# Changing a minibinder against an IclR helix-turn-helix protein

The target is an IclR helix-turn-helix protein from Acetobacteraceae.

Target sequence: MDASFKPVPAVSKCLAILRLLDTEVGQGMSLSAIAARLSLTKSHCLMILRTLLAEGWLTYDAERQRYGLAPSLLLDLAATIRRHDRGSVVQDILARLAEDIGLPCLLSRVNADGSFSCLHRVQGGHGLVINVAIGQHYPADAPAQMRARLAALSEEDAEAQLQAMPLRAYTGATTTDKAAIRREIAEARRRGFAVGRMEYLEGIGSIATAIADGGGQPGLVLQCTGPQAAMAPREEELGAAILAAAARIAVAWQLH

Starting binder: GRSLSELDSEFERLLDELQRDLEEILEEYKRNPSMSREDLIAAMEAAVARFFRKLRREVGDDDTRVVVIRYGDERFIFYRDGGGRVYLL

Co-folded model of the target and the binder:
Amino acid sequence: MDASFKPVPAVSKCLAILRLLDTEVGQGMSLSAIAARLSLTKSHCLMILRTLLAEGWLTYDAERQRYGLAPSLLLDLAATIRRHDRGSVVQDILARLAEDIGLPCLLSRVNADGSFSCLHRVQGGHGLVINVAIGQHYPADAPAQMRARLAALSEEDAEAQLQAMPLRAYTGATTTDKAAIRREIAEARRRGFAVGRMEYLEGIGSIATAIADGGGQPGLVLQCTGPQAAMAPREEELGAAILAAAARIAVAWQLH
Amino acid sequence: GRSLSELDSEFERLLDELQRDLEEILEEYKRNPSMSREDLIAAMEAAVARFFRKLRREVGDDDTRVVVIRYGDERFIFYRDGGGRVYLL
Repeated sequence: MDASFKPVPAVSKCLAILRLLDTEVGQGMSLSAIAARLSLTKSHCLMILRTLLAEGWLTYDAERQRYGLAPSLLLDLAATIRRHDRGSVVQDILARLAEDIGLPCLLSRVNADGSFSCLHRVQGGHGLVINVAIGQHYPADAPAQMRARLAALSEEDAEAQLQAMPLRAYTGATTTDKAAIRREIAEARRRGFAVGRMEYLEGIGSIATAIADGGGQPGLVLQCTGPQAAMAPREEELGAAILAAAARIAVAWQLH
Repeated sequence: GRSLSELDSEFERLLDELQRDLEEILEEYKRNPSMSREDLIAAMEAAVARFFRKLRREVGDDDTRVVVIRYGDERFIFYRDGGGRVYLL
């Protein structure tokens, strides 16, 4: 960026309002809340909101007195959105994987605190595939994801993080003994994938692998889930499929 | 409140329900020559809207905003706004 560049203030404020409304959980915001959050006078904020309403980029909920993003904004950008969505190699890899193995697949980002944010949850088959984008948050001790992540670290770093990690029981089957978890991590390092057997959700198995972000750290985790009884005889098959898809995702992710 | 794993279990149940709803809608579309493409889109939109409403009510999830449905070579991108209204992009 050229150091002499100065943004147009009104445009910067408009973009800040749009970003704020986009990040706010589901219900929109009042004039007073927007103005306060962005340190704008109410009159200036109102003029910007009225401009955006007139252009059809916001909606106004009169009952709640709240402003939200309007579908006209998305429709005006729809061709760009459709091009990016249709061209997403990662989404295509996930869709093919889910169809091939017949189980839901999740791709998650590893957060700085070791927790996970689901980027894509994909399921379906036979010509119908559903992808829920911007999905759920998973805790740092989520069994399969955590073991996959730690297995991708050096033994020294994995041990340090495991020692510091509080562990919770999510089901009657959750392994919370750190010596047992250490053995699971060692197995995951050998096989390339980690296994959780009904340890997070009752009756549900999970197979997971980590994907490096190019800096030597696991930045993503790919997993599949399904009924434990259905997954147990297929662990090696599912592990191999997950590893193959992870390798393809690693390449695609670095290009974008 | 409910544990994180209980909420994730509900999320998975609701997504399975959406999948079943969509499968039924698509079977009707295949079998019924009177069902236009506009009728298909409206039915899918209604199913996605039910899914988002149940997510808010039963899971407390207001962060999930986008569902992409692939059917053959077509993609349908549904967005939920802050007021809970669902749109095809």

All structures and outcomes here are computed predictions, plausible but never measured.

## The first helix and first strand

The first trial puts isoleucine in place of the binder's Leu4, methionine in place of Asp62 and threonine in place of Val67. It ranks lower. Position 4 loses its packing against the target's Pro139, while Met62 finds no lasting partner and Thr67 only grazes the target. The lost packing may matter, but the changes cannot be separated.

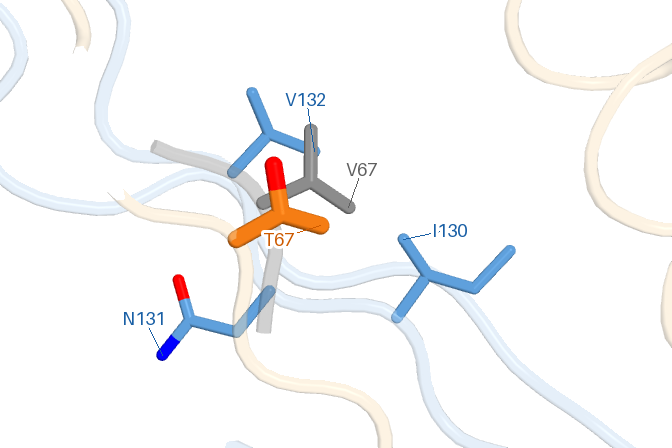
Threonine in place of Val67 near the target's Ile130, Asn131 and Val132, with the old side chain gray, the new one orange and target residues blue. Each close-up shows one of several predicted models, with close polar atoms joined by dashes; some don't hold up in repeat predictions, and the text doesn't count them.

With glutamine in place of the binder's Glu12, glutamate in place of Leu22 and leucine in place of Arg70, computed binding drops sharply. The model cannot place this variant reliably. The changes remove the charges that pair with the target's Arg121 and Asp92, and put a charge where leucine rests on its greasy Ile130.

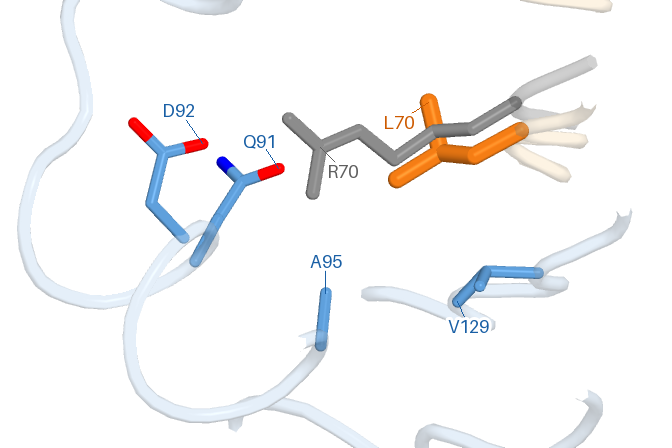
Leucine in place of Arg70, overlaid on the earlier pose, near the target's Gln91, Asp92, Ala95 and Val129.

Next come proline in place of the binder's Leu4, leucine in place of Asp61 and threonine in place of Val68. The design ranks higher and becomes the parent sequence. Pro4 still packs against the target's Pro139, Leu61 reaches its Gln136, and Thr68 keeps the backbone hydrogen bond to its Asn131. The binder's Asp8 also trades hydrogen bonds, now engaging the target's Tyr138 and forming a salt bridge with Arg121. Any of these could contribute.

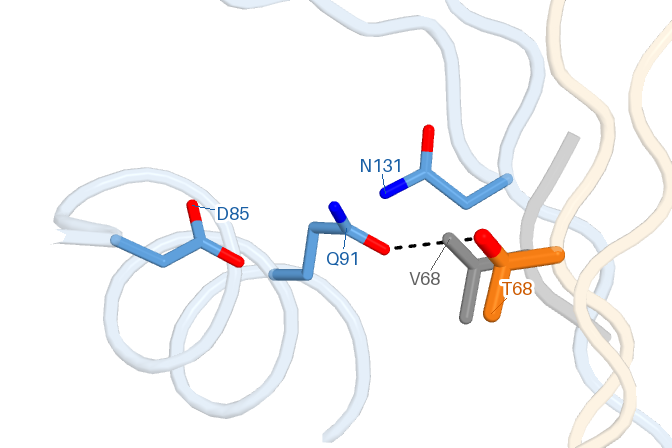
Threonine in place of Val68 near the target's Asp85, Gln91 and Asn131.

## Along the first helix

Proline in place of the binder's Ser5, on its own, raises computed binding and is carried forward. Serine's backbone hydrogen bond to the target's Tyr200 and its contact with Leu201 give way to packing against both Tyr170 and Tyr200. Proline's compact ring probably suits these aromatic neighbors, and its rigidity is easily accommodated at the start of a helix.

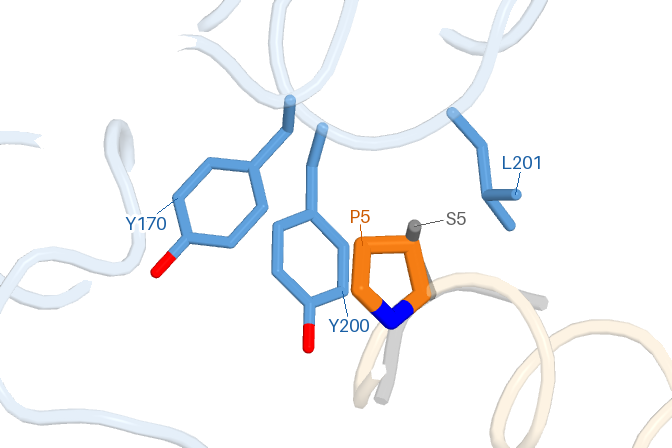
Proline in place of Ser5 beside the target's Tyr170, Tyr200 and Leu201.

A trial with aspartate in place of the binder's Glu12, asparagine in place of Leu26 and alanine in place of Val66 ranks lower. Asp12 gains a salt bridge to the target's Arg121, and Ala66 keeps the backbone bond to its Ala133. Polar Asn26, however, lets go of the target's Leu128, a plausible cost even though nearby binder residues pick up that contact.

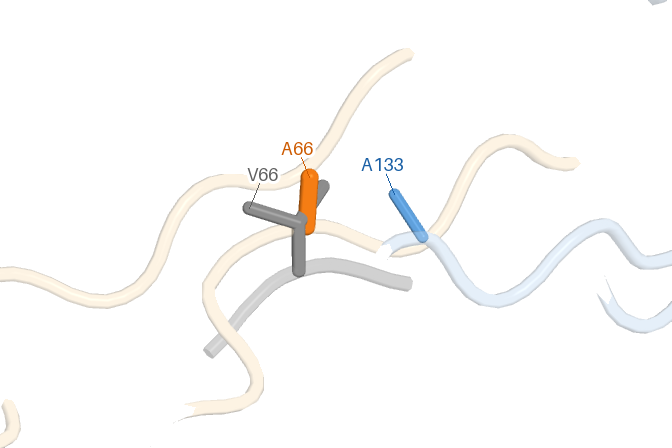
Alanine in place of Val66 opposite the target's Ala133.

Computed binding goes down with glutamate in place of the binder's Pro5, threonine in place of Glu12 and tyrosine in place of Arg75. Glu5 still meets the target's two tyrosines, though a flexible, charged side chain may suit them less. Thr12 hydrogen-bonds to the target's Arg121, while Tyr75 exchanges a salt bridge with its Asp92 for packing on Asp85 and Arg86.

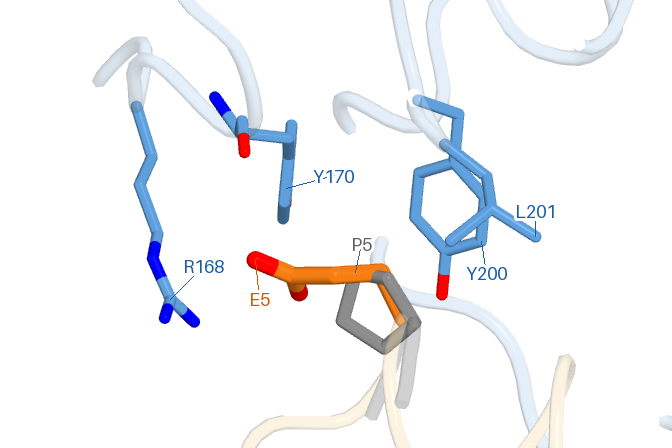
Glutamate in place of Pro5 near the target's Arg168, Tyr170, Tyr200 and Leu201.

## A binder loop and the target's Gln123

Asparagine in place of the binder's Gly82 leaves the ranking about level, so the parent sequence stays. Glycine hardly reaches the target, whereas asparagine hydrogen-bonds to the backbone of its Leu21, Asp22 and Glu24. Such bonds may merely replace bonds to water.

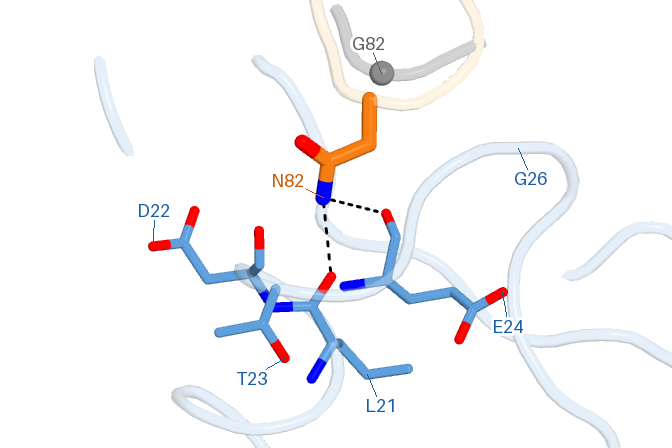
Asparagine in place of Gly82 near the target's Leu21, Asp22 and Glu24.

Asparagine in place of the binder's Asp16 also makes little difference and is set aside. Both side chains hydrogen-bond to the target's Gln123, so the negative charge appears unnecessary.

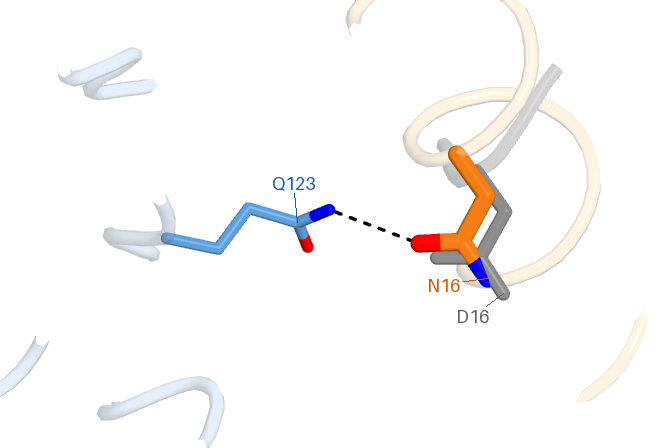
Asparagine in place of Asp16 beside the target's Gln123.

## The first strand at position 70

With serine in place of the binder's Gln19, and leucine in place of both Thr64 and Arg70, the design ranks far lower. Short Ser19 loses the hydrogen bond to the target's Gln123 and most contact with its Ile130. Leu64 adds packing but cannot make threonine's bond to the target's Ile134 backbone, and Leu70 gives up the salt bridge to its Asp92. The backbone bond from the binder's Val66 to the target's Ala133 also disappears, suggesting that the paired strands loosen.

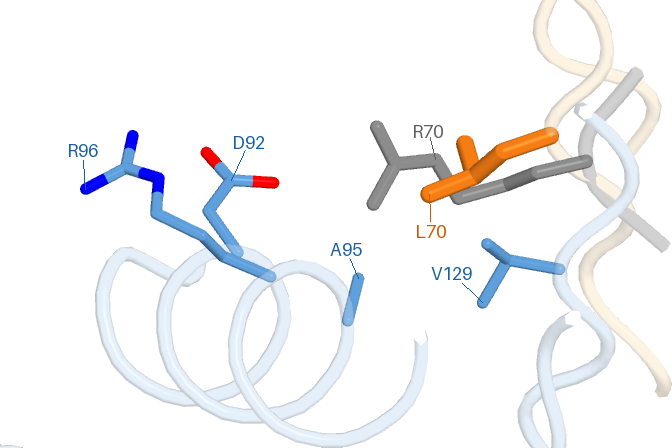
Leucine in place of Arg70 near the target's Asp92, Ala95, Arg96 and Val129.

Leucine in place of the binder's Val66, isoleucine in place of Arg70 and isoleucine in place of Leu89 leave computed binding roughly unchanged. Ile89 shifts from the target's Ala78 and Arg82 to its Ile81. The salt bridge at position 70 is gone, but positions 66 and 70 keep their backbone bonds to the target's Ala133 and Val129.

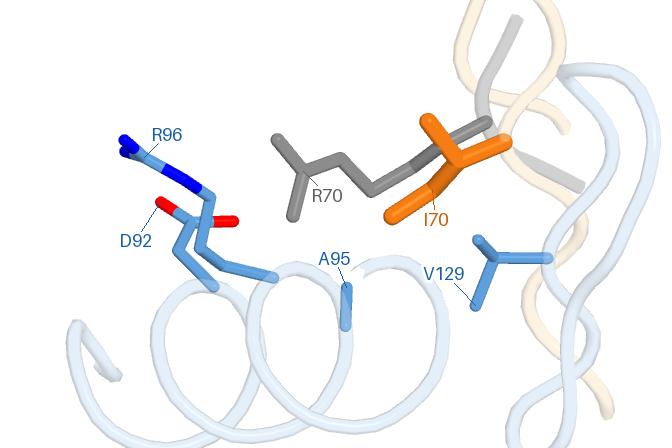
Isoleucine in place of Arg70 near the target's Asp92, Ala95, Arg96 and Val129.

Histidine in place of the binder's Asp62, glutamine in place of Arg70 and aspartate in place of Gly82 rank about even with the parent sequence. His62 makes no lasting contact, Asp82 rests on the target's Pro71, and Gln70 keeps the backbone bond to its Val129. Neither this variant nor the previous one is kept, but both suggest that losing arginine's salt bridge does not by itself explain the earlier large drops.

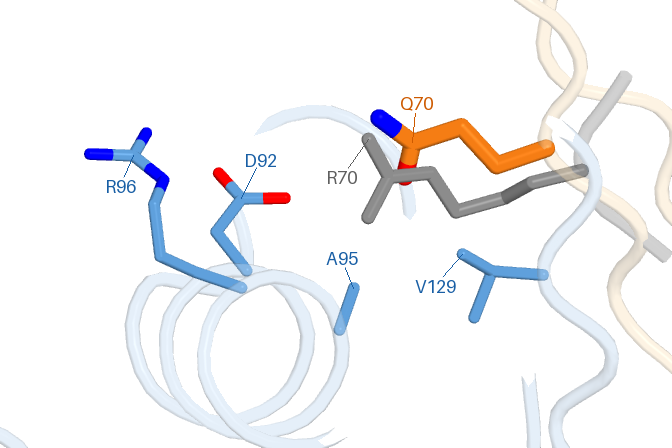
Glutamine in place of Arg70 near the target's Asp92, Ala95, Arg96 and Val129.

## The helices and the sheet

Computed binding goes up with asparagine in place of the binder's Asp16, arginine in place of Gln19 and lysine in place of Gly72, giving a new parent sequence. Asn16 still bonds to the target's Gln123. Arg19 leaves that partner and hydrogen-bonds to the target's backbone at Gly125 and Leu128, while lying against Ile130. Lys72 loses glycine's backbone bond to the target's Gly127. Since Asn16 alone is neutral, arginine's longer reach is the likeliest explanation, though it is not tested separately.

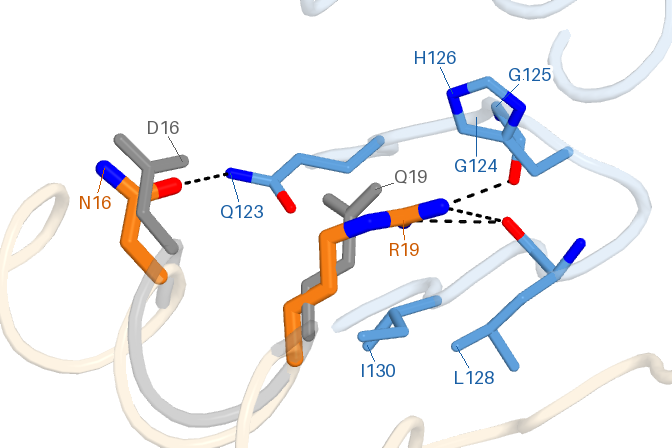
Arginine in place of Gln19 and asparagine in place of Asp16 near the target's Gln123, Gly125, Leu128 and Ile130.

Phenylalanine in place of the binder's Pro5 ranks lower. It keeps the target's Tyr170 and Tyr200 and adds its Tyr138, Pro139, Ala142 and Leu201. The wider contact does not explain the drop; perhaps the ring crowds the site, or proline's rigidity is missed.

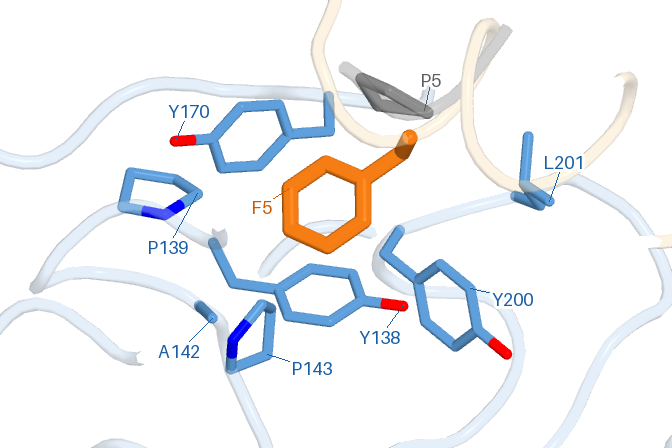
Phenylalanine in place of Pro5 among the target's Tyr138, Pro139, Tyr170, Tyr200 and Leu201.

With glutamate in place of the binder's Phe51, serine in place of Val67 and methionine in place of Tyr79, computed binding falls steeply and no dependable pose emerges. In the parent sequence, Phe51 packs against the target's Val132, Tyr79 meets its Leu74, and Val67 only brushes its strand. Polar residues at 51 and 67 may disturb the binder's own core as well as the interface.

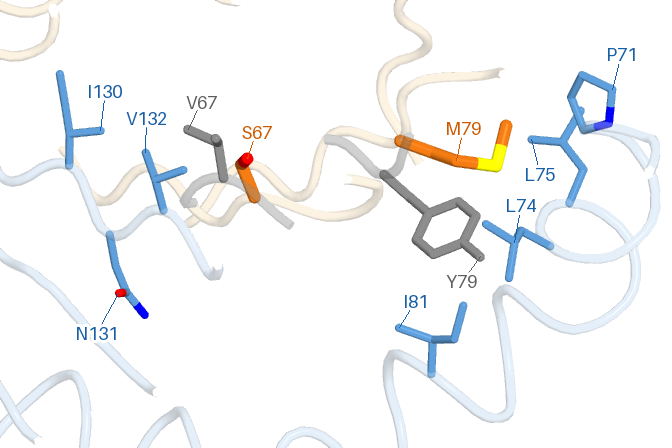
Methionine in place of Tyr79 and serine in place of Val67 near the target's Leu74, Ile130, Asn131 and Val132.

## The whole interface

The best design carries Pro4, Pro5, Asn16, Arg19, Leu61, Thr68 and Lys72. It ranks far above the start, with a confidently predicted interface.

Final binder: GRSPPELDSEFERLLNELRRDLEEILEEYKRNPSMSREDLIAAMEAAVARFFRKLRREVGLDDTRVVTIRYKDERFIFYRDGGGRVYLL

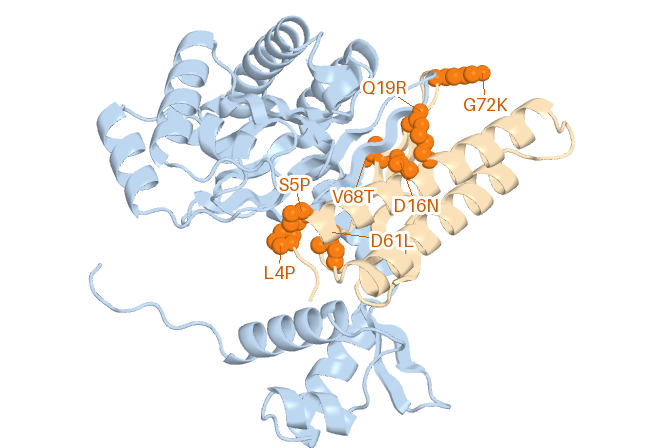
The final complex, with the target pale blue, the binder pale orange and changed side chains as orange spheres.

The predictions favor a binder strand whose positions 66, 68 and 70 pair by backbone with the target's Ala133, Asn131 and Val129. Side chains there have some latitude, whereas threonine seems useful at 64 for bonding to the target's Ile134 backbone. Hydrophobic binder residues at 11, 22, 26, 51 and 79 cover the target's Val132, Ile130, Leu128 and Leu74.

On the first helix, the model favors compact proline at 5 against the target's tyrosines, acids at 8 and 12 facing its Arg121, a hydrogen-bonding residue at 16, and probably long arginine at 19. It argues against bulk at 5 and, less directly, against a short side chain at 19 or polar residues on the hydrophobic patches.